Substitutions in a minibinder against a Deinococcus universal stress protein

The target is a universal stress protein from Deinococcus, possibly a single domain of it. The site comprises a strand near the target's C-terminus and the surrounding helices and loops, which carry both hydrophobic and charged side chains.

Target sequence: MTHLEPSTPRSGFARIAVGIDFSPSSQHALDVARTRFPGADIRLLHVTDARVTATPDLMGGMTPSLPDSGLLQAMEHADAGRLNELLMDNEDAELLIGDPVTGLLDASQRWAADLLVVGTHAKGPLEHFFLGSTAEKLVARSPIPVLTVRLGR

Starting minibinder, 76 residues: QEPLLIDPDDPDILPPGPPRGASPEERRAFVKFHRRLNEELMREKPKSEEEFKAILRRVYEELMREVEEVRRREAQ

The predicted pose of the binder on its target:
Amino acid sequence: MTHLEPSTPRSGFARIAVGIDFSPSSQHALDVARTRFPGADIRLLHVTDARVTATPDLMGGMTPSLPDSGLLQAMEHADAGRLNELLMDNEDAELLIGDPVTGLLDASQRWAADLLVVGTHAKGPLEHFFLGSTAEKLVARSPIPVLTVRLGR
Amino acid sequence: QEPLLIDPDDPDILPPGPPRGASPEERRAFVKFHRRLNEELMREKPKSEEEFKAILRRVYEELMREVEEVRRREAQ
């Protein structure tokens, strides 16, 4: 005769990684993960994208470059603060630097996540219905299911 | 566990990626599904949840037929 419920998740999703880029859609994805999968452990993952420092080349294109260590530290510090504002007491977070797709997949695998939840990156009049290129790449490469959450309506 | 769940009746949840351990052929089907869904959304430009669900259902059925056939071949 036991009243206590098990402390471990009962579904196939025990560890859920949520990709955070601080957009409204990623914040909604976090809300969906929290409400749809009660009892699962949630880890917030953010990748500070080193490619945002790309340098224009002589042909009018962009040449990616790695920022120096001081700039990366400043970007990482700012992102860590923003990430901490989203955390709930029973959650944790991991901050990464690099390519968003590779970073999310590597962190998810290291933590043994069962599910990766991300928001859409779509912009414009079809934002409500679009899946971004990051989501397509995650679908192509992820060894675990990727759940894509659009900005809710 | 088979955590692959696409629910075309949930307007907040778009198609997930393939489940853990999916074969290369199964993964290609999910990439194709994702691409097809975006193409249909761009072409039809749905204006309501009901229109969106109809598109998702249509493309989802194509995915499930392809996935089931891949799984049948690989189970032999």

All structures and outcomes here are computed from models of the binding interface, not measured. In the starting design, a long binder loop forms backbone hydrogen bonds with target V146, T148 and R150, while the binder's first helix lies against target L131, A135 and V139. Each variant is made from, and compared with, the best design so far, called the reference. Substitutions always refer to the binder.

What does R27A, in the first helix, do to the starting design?

Result: It is predicted to be deleterious. Binder R27 donates a hydrogen bond to the backbone of target S142, and with alanine the binder can no longer be placed reliably. The long polar side chain probably helps anchor the helix.

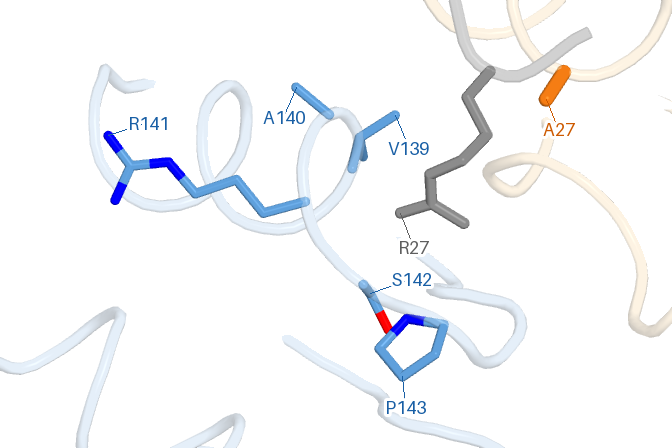
R27A near target V139 and S142, with the old side chain gray, the new one orange and target residues blue. These views use one predicted model apiece and draw its polar contacts as dashes; some don't hold up in repeat predictions, and the text doesn't count them.

How does the combination of G17V, P18W and F52L fare?

Result: This variant is predicted to be deleterious. In the reference, binder G17 pairs with the backbone of target V146, binder P18 grazes target V139, I144 and P145, and binder F52, in the second helix, rests on target F129. The variant's placement is uncertain. Added bulk may crowd the loop, but no single substitution can be blamed.

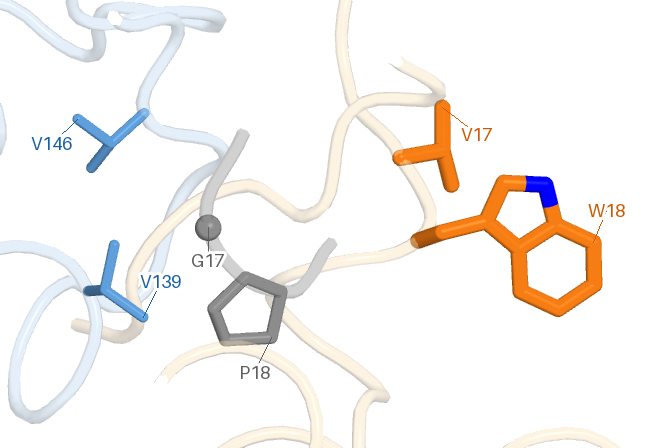
P18W and G17V, overlaid on the reference pose, beside target V139 and V146.

What follows from making D12L, I13R and G17Y in the loop?

Result: Together they are predicted to be deleterious. Binder D12 and G17 form backbone hydrogen bonds with target R150 and V146, and binder I13 sits against target V32 and L147. No dependable binding mode emerges for the variant. A charge on that hydrophobic patch is one plausible cause, and a ring in place of glycine is another.

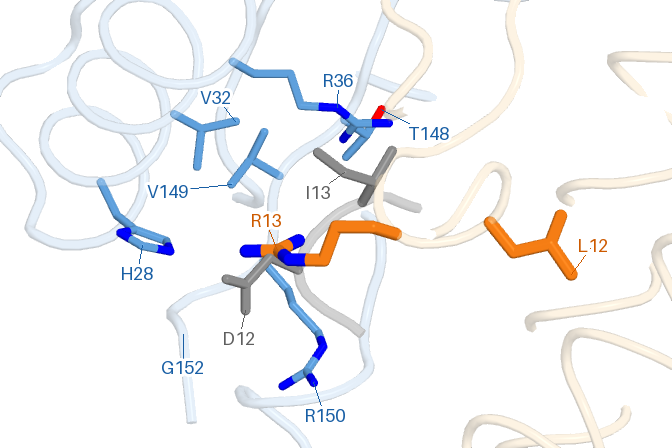
I13R and D12L, overlaid on the reference pose, near target H28, V32, R36 and R150.

What is the effect of shortening an acid in the second helix with E49D?

Result: E49D is predicted to be beneficial and enters the reference. Like glutamate, aspartate forms a salt bridge with target R150 and touches target R153. Binder D12 also gains a salt bridge with R150, so the shorter acid may let the two binder residues share that arginine.

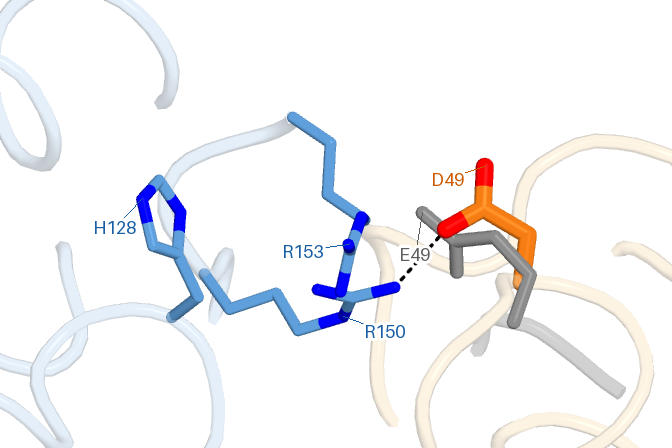
E49D with target H128, R150 and R153.

And what of lengthening an acid in the loop with D7E?

Result: The change is predicted to be neutral, and D7 stays. Binder D7 forms a salt bridge with target R36, whereas glutamate finds no lasting partner. That bridge apparently adds little, as is common for ion pairs exposed to water.

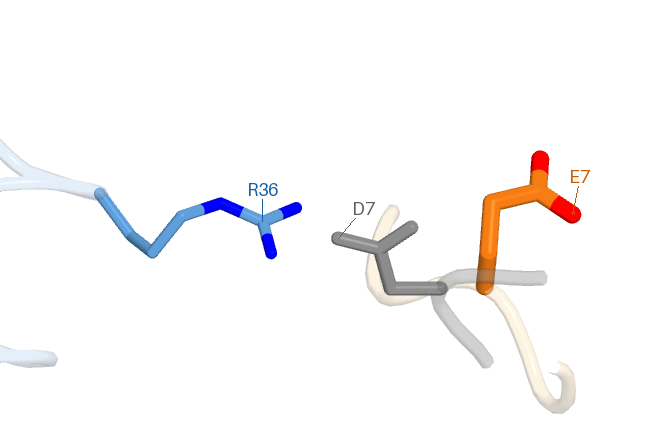
D7E beside target R36.

How do E2Q, G17A and R20L act together?

Result: The set is predicted to be strongly deleterious. Binder E2 has no persistent contact, but binder G17 and R20 hydrogen-bond to the backbones of target V146 and A113, respectively. The variant has no well-defined position on the target. Disturbing either loop contact could be responsible.

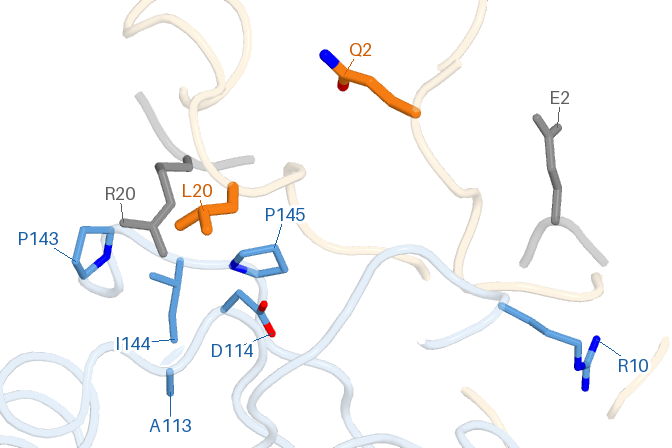
R20L and E2Q with target R10, A113, D114 and P145.

What happens with D12E, P16S and N38I?

Result: These too are predicted to be strongly deleterious. In the reference, binder D12 holds target R150 through backbone and side chain, and binder P16 leans on target L147. Binder N38, in the first helix, touches target F130 and L131 and hydrogen-bonds to the latter's backbone. Serine offers less nonpolar surface and isoleucine cannot make that bond, but the variant's model is too uncertain to show what matters.

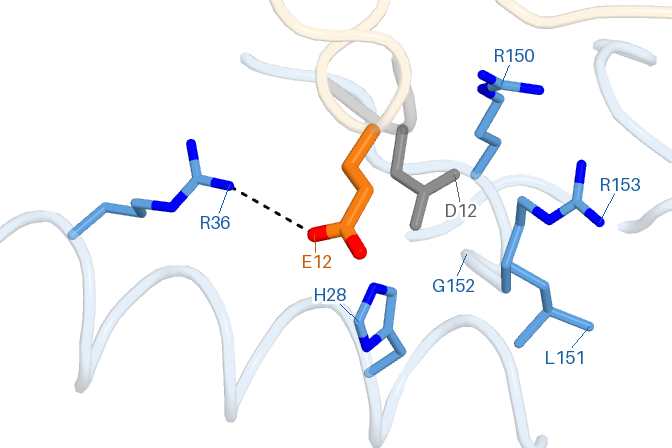
D12E among target H28, R36, R150 and G152.

Does L4Y, near the binder's N-terminus, make a difference?

Result: L4Y is predicted to be beneficial and joins E49D in the reference. Leucine has no steady contact, and tyrosine only brushes target S11 and F13. However, binder I6 now settles against target R36, F37 and L147. The benefit may therefore be indirect, arising from a better-seated loop.

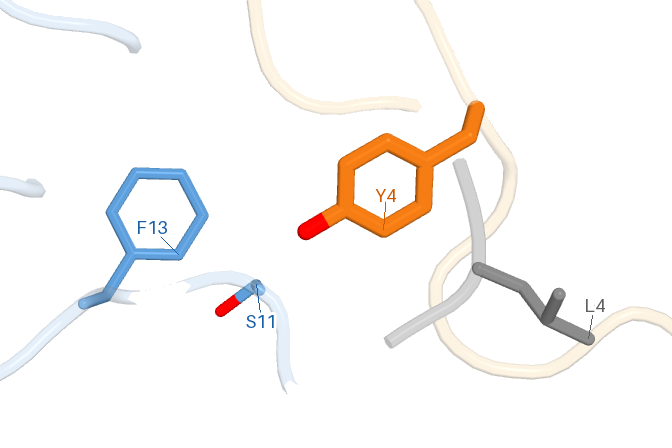
L4Y near target S11 and F13, with the old binder overlaid on the new pose.

What comes of combining P16I, H34Y and D49E?

Result: The combination is predicted to be beneficial, and all three are carried forward, restoring the original E49. Where proline meets target L147, binder I16 also reaches target F13, L115 and P145, a hydrophobic cluster suited to a branched aliphatic side chain. Binder H34, in the first helix, touches target L131 and V139, whereas Y34 lies along target A135, E136 and V139 and hydrogen-bonds to target T148.

Binder D49 has no stable contact in the reference containing L4Y, while E49 forms a salt bridge with target R150, touches target G152 and bonds to the backbone of target R153. Elsewhere, binder D7 gains packing with target R36, and binder D12 a hydrogen bond to target H28. Binder L14 loses touch with target L131, and binder R35 loses its salt bridge and packing with target E136. Each substitution could contribute, and their shares cannot be separated.

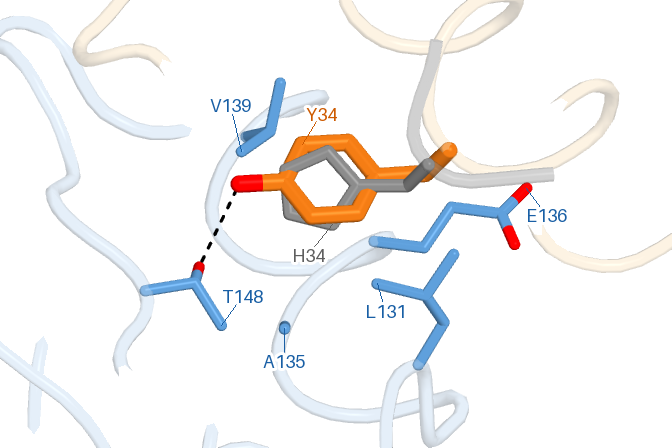
H34Y with target L131, A135, E136, V139 and T148.

How does the reference respond to I16V, G17K and R71L?

Result: The variant is predicted to be strongly deleterious, and its docking is unresolved. Valine might fill the cluster around target L115 less well, and lysine might disrupt backbone pairing with target V146. Binder R71, in the second helix, has no regular contact to lose, though an indirect effect remains possible.

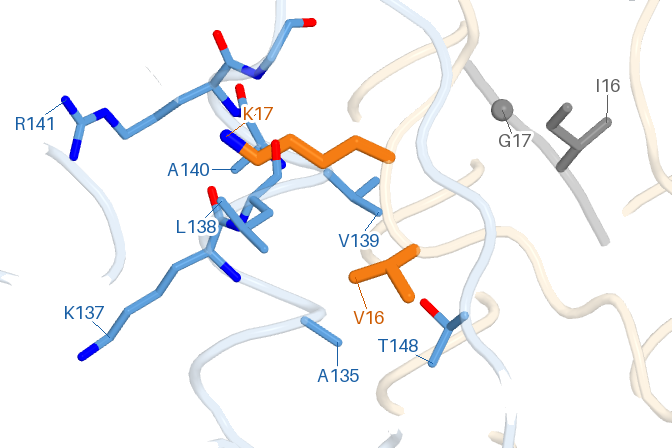
I16V and G17K, overlaid on the reference pose, near target L138, V139, S142 and T148.

What does the loop substitution A22F do?

Result: A22F is predicted to be strongly deleterious. Neither side chain keeps contact with the target. Binder E49 gains packing with target R153, while binder I6 loses target F37 and binder D7 loses target R36. These distant shifts do not readily explain so large an effect.

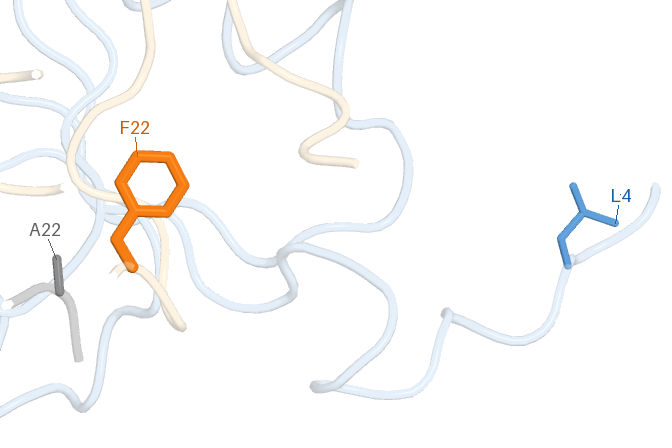
A22F with the target's L4.

What is the outcome of I16M, R27A and F52V?

Result: Together they are predicted to be strongly deleterious. In the reference, binder I16 occupies its hydrophobic cluster, binder R27 bonds to the backbones of target V139 and S142 and touches target A140, and binder F52 lies against target R150. The variant cannot be positioned with confidence. R27A is a reasonable suspect given its earlier effect alone, but the others may add to it.

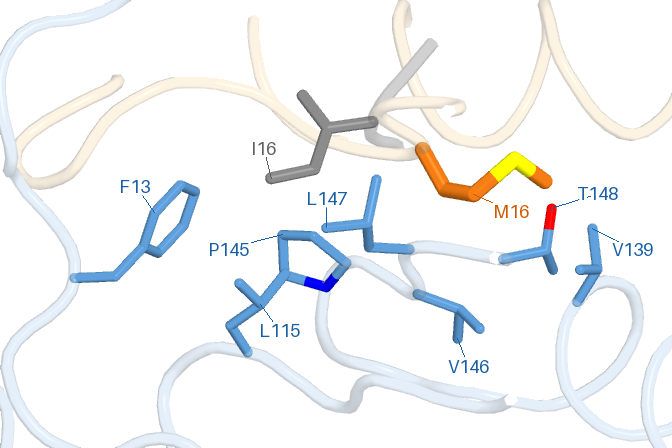
I16M among target F13, L115, P145 and L147.

How does an aromatic ring fare in the loop, with L14F?

Result: It is predicted to be deleterious. Phenylalanine keeps leucine's backbone bond and packing with target T148 and adds contact with target L131 and R150, while binder D7 loses packing with target R36. The contacts give no clear reason, though the ring may fit awkwardly. Touching more of the target need not improve a design.

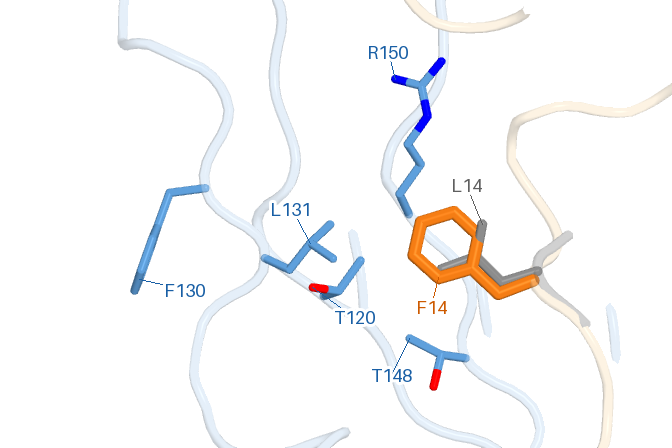
L14F with target L131, T148 and R150.

What does P18I do?

Result: This substitution is predicted to be strongly deleterious. Binder P18 rests on target V139, and the isoleucine variant finds no convincing arrangement. Since both side chains are nonpolar, proline's restraint on the loop backbone is probably what matters.

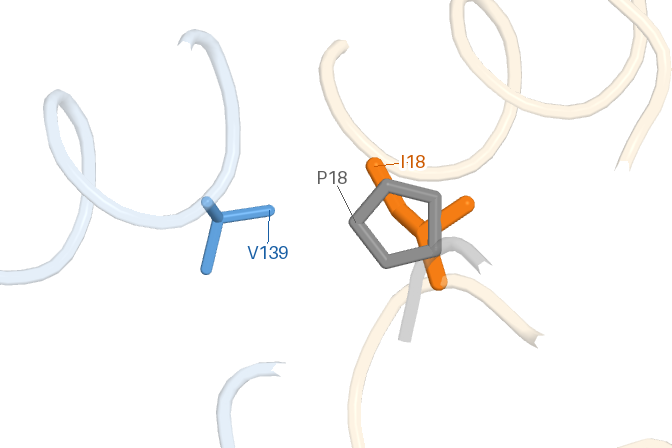
P18I beside target V139.

What happens in the first helix with R27W?

Result: R27W is predicted to be strongly deleterious. Arginine bonds to the backbones of target V139 and S142, whereas tryptophan leaves the binder's position in doubt. Taken with R27A, this suggests that bulk cannot replace arginine's flexible reach and hydrogen-bond donors.

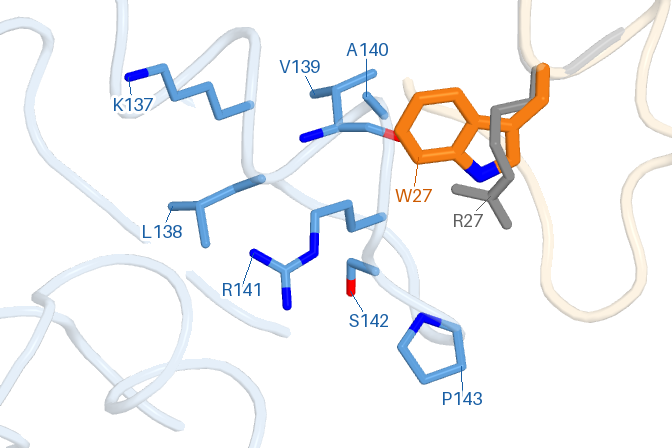
R27W, overlaid on the reference pose, near target V139, A140 and S142.

How does a polar side chain fare in the loop, with L14Q?

Result: The variant is predicted to be strongly deleterious. Glutamine retains the backbone bond and packing with target T148, and only the contact of binder V31 with target E136 is lost, which hardly explains the drop. Alongside L14F, it suggests that this position prefers a medium-sized aliphatic side chain.

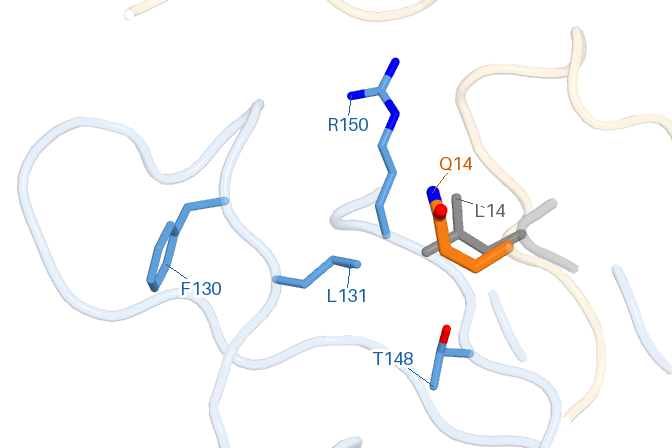
L14Q with target F130, L131, T148 and R150.

The best design overall carries L4Y, P16I and H34Y, with position 49 back at glutamate. It is predicted to be far better than the start, and its interface is modelled with confidence.

Final sequence: QEPYLIDPDDPDILPIGPPRGASPEERRAFVKFYRRLNEELMREKPKSEEEFKAILRRVYEELMREVEEVRRREAQ

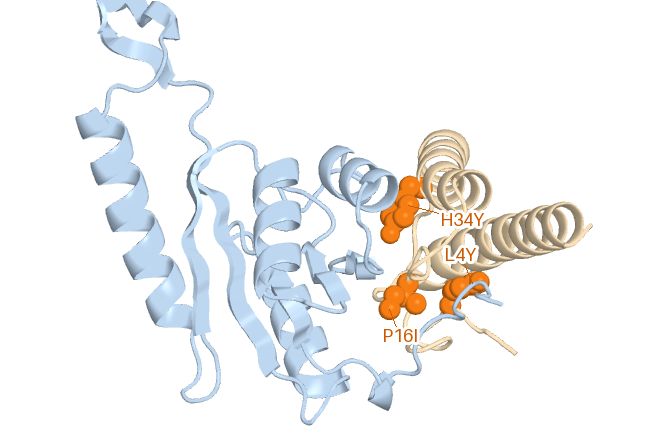
The whole final complex, with the target pale blue, the binder pale orange and side chains that differ from the start as orange spheres.

Against this target, the predictions favor a loop that pairs its backbone with target R150, T148 and V146 through binder positions 12, 14 and 17. They favor leucine at 14 and proline at 18, with aliphatic side chains at 6, 13 and 16 covering the hydrophobic surface around target L147. Tyrosine at binder position 4 seems to help seat this loop.

On the binder's helices, the predictions favor arginine at 27 to reach the target backbone. The best design also has tyrosine at 34, bonding to target T148, although its benefit and that of binder I16 appear only in combination. Acids at binder positions 12 and 49 complement target R150, and the preferred length at 49 may depend on context.

The predictions argue against alanine or tryptophan at binder position 27, phenylalanine or glutamine at 14, isoleucine at 18 and phenylalanine at 22. Glycine is the prudent choice at 17, since every variant replacing it is predicted to be deleterious, though none changes it alone.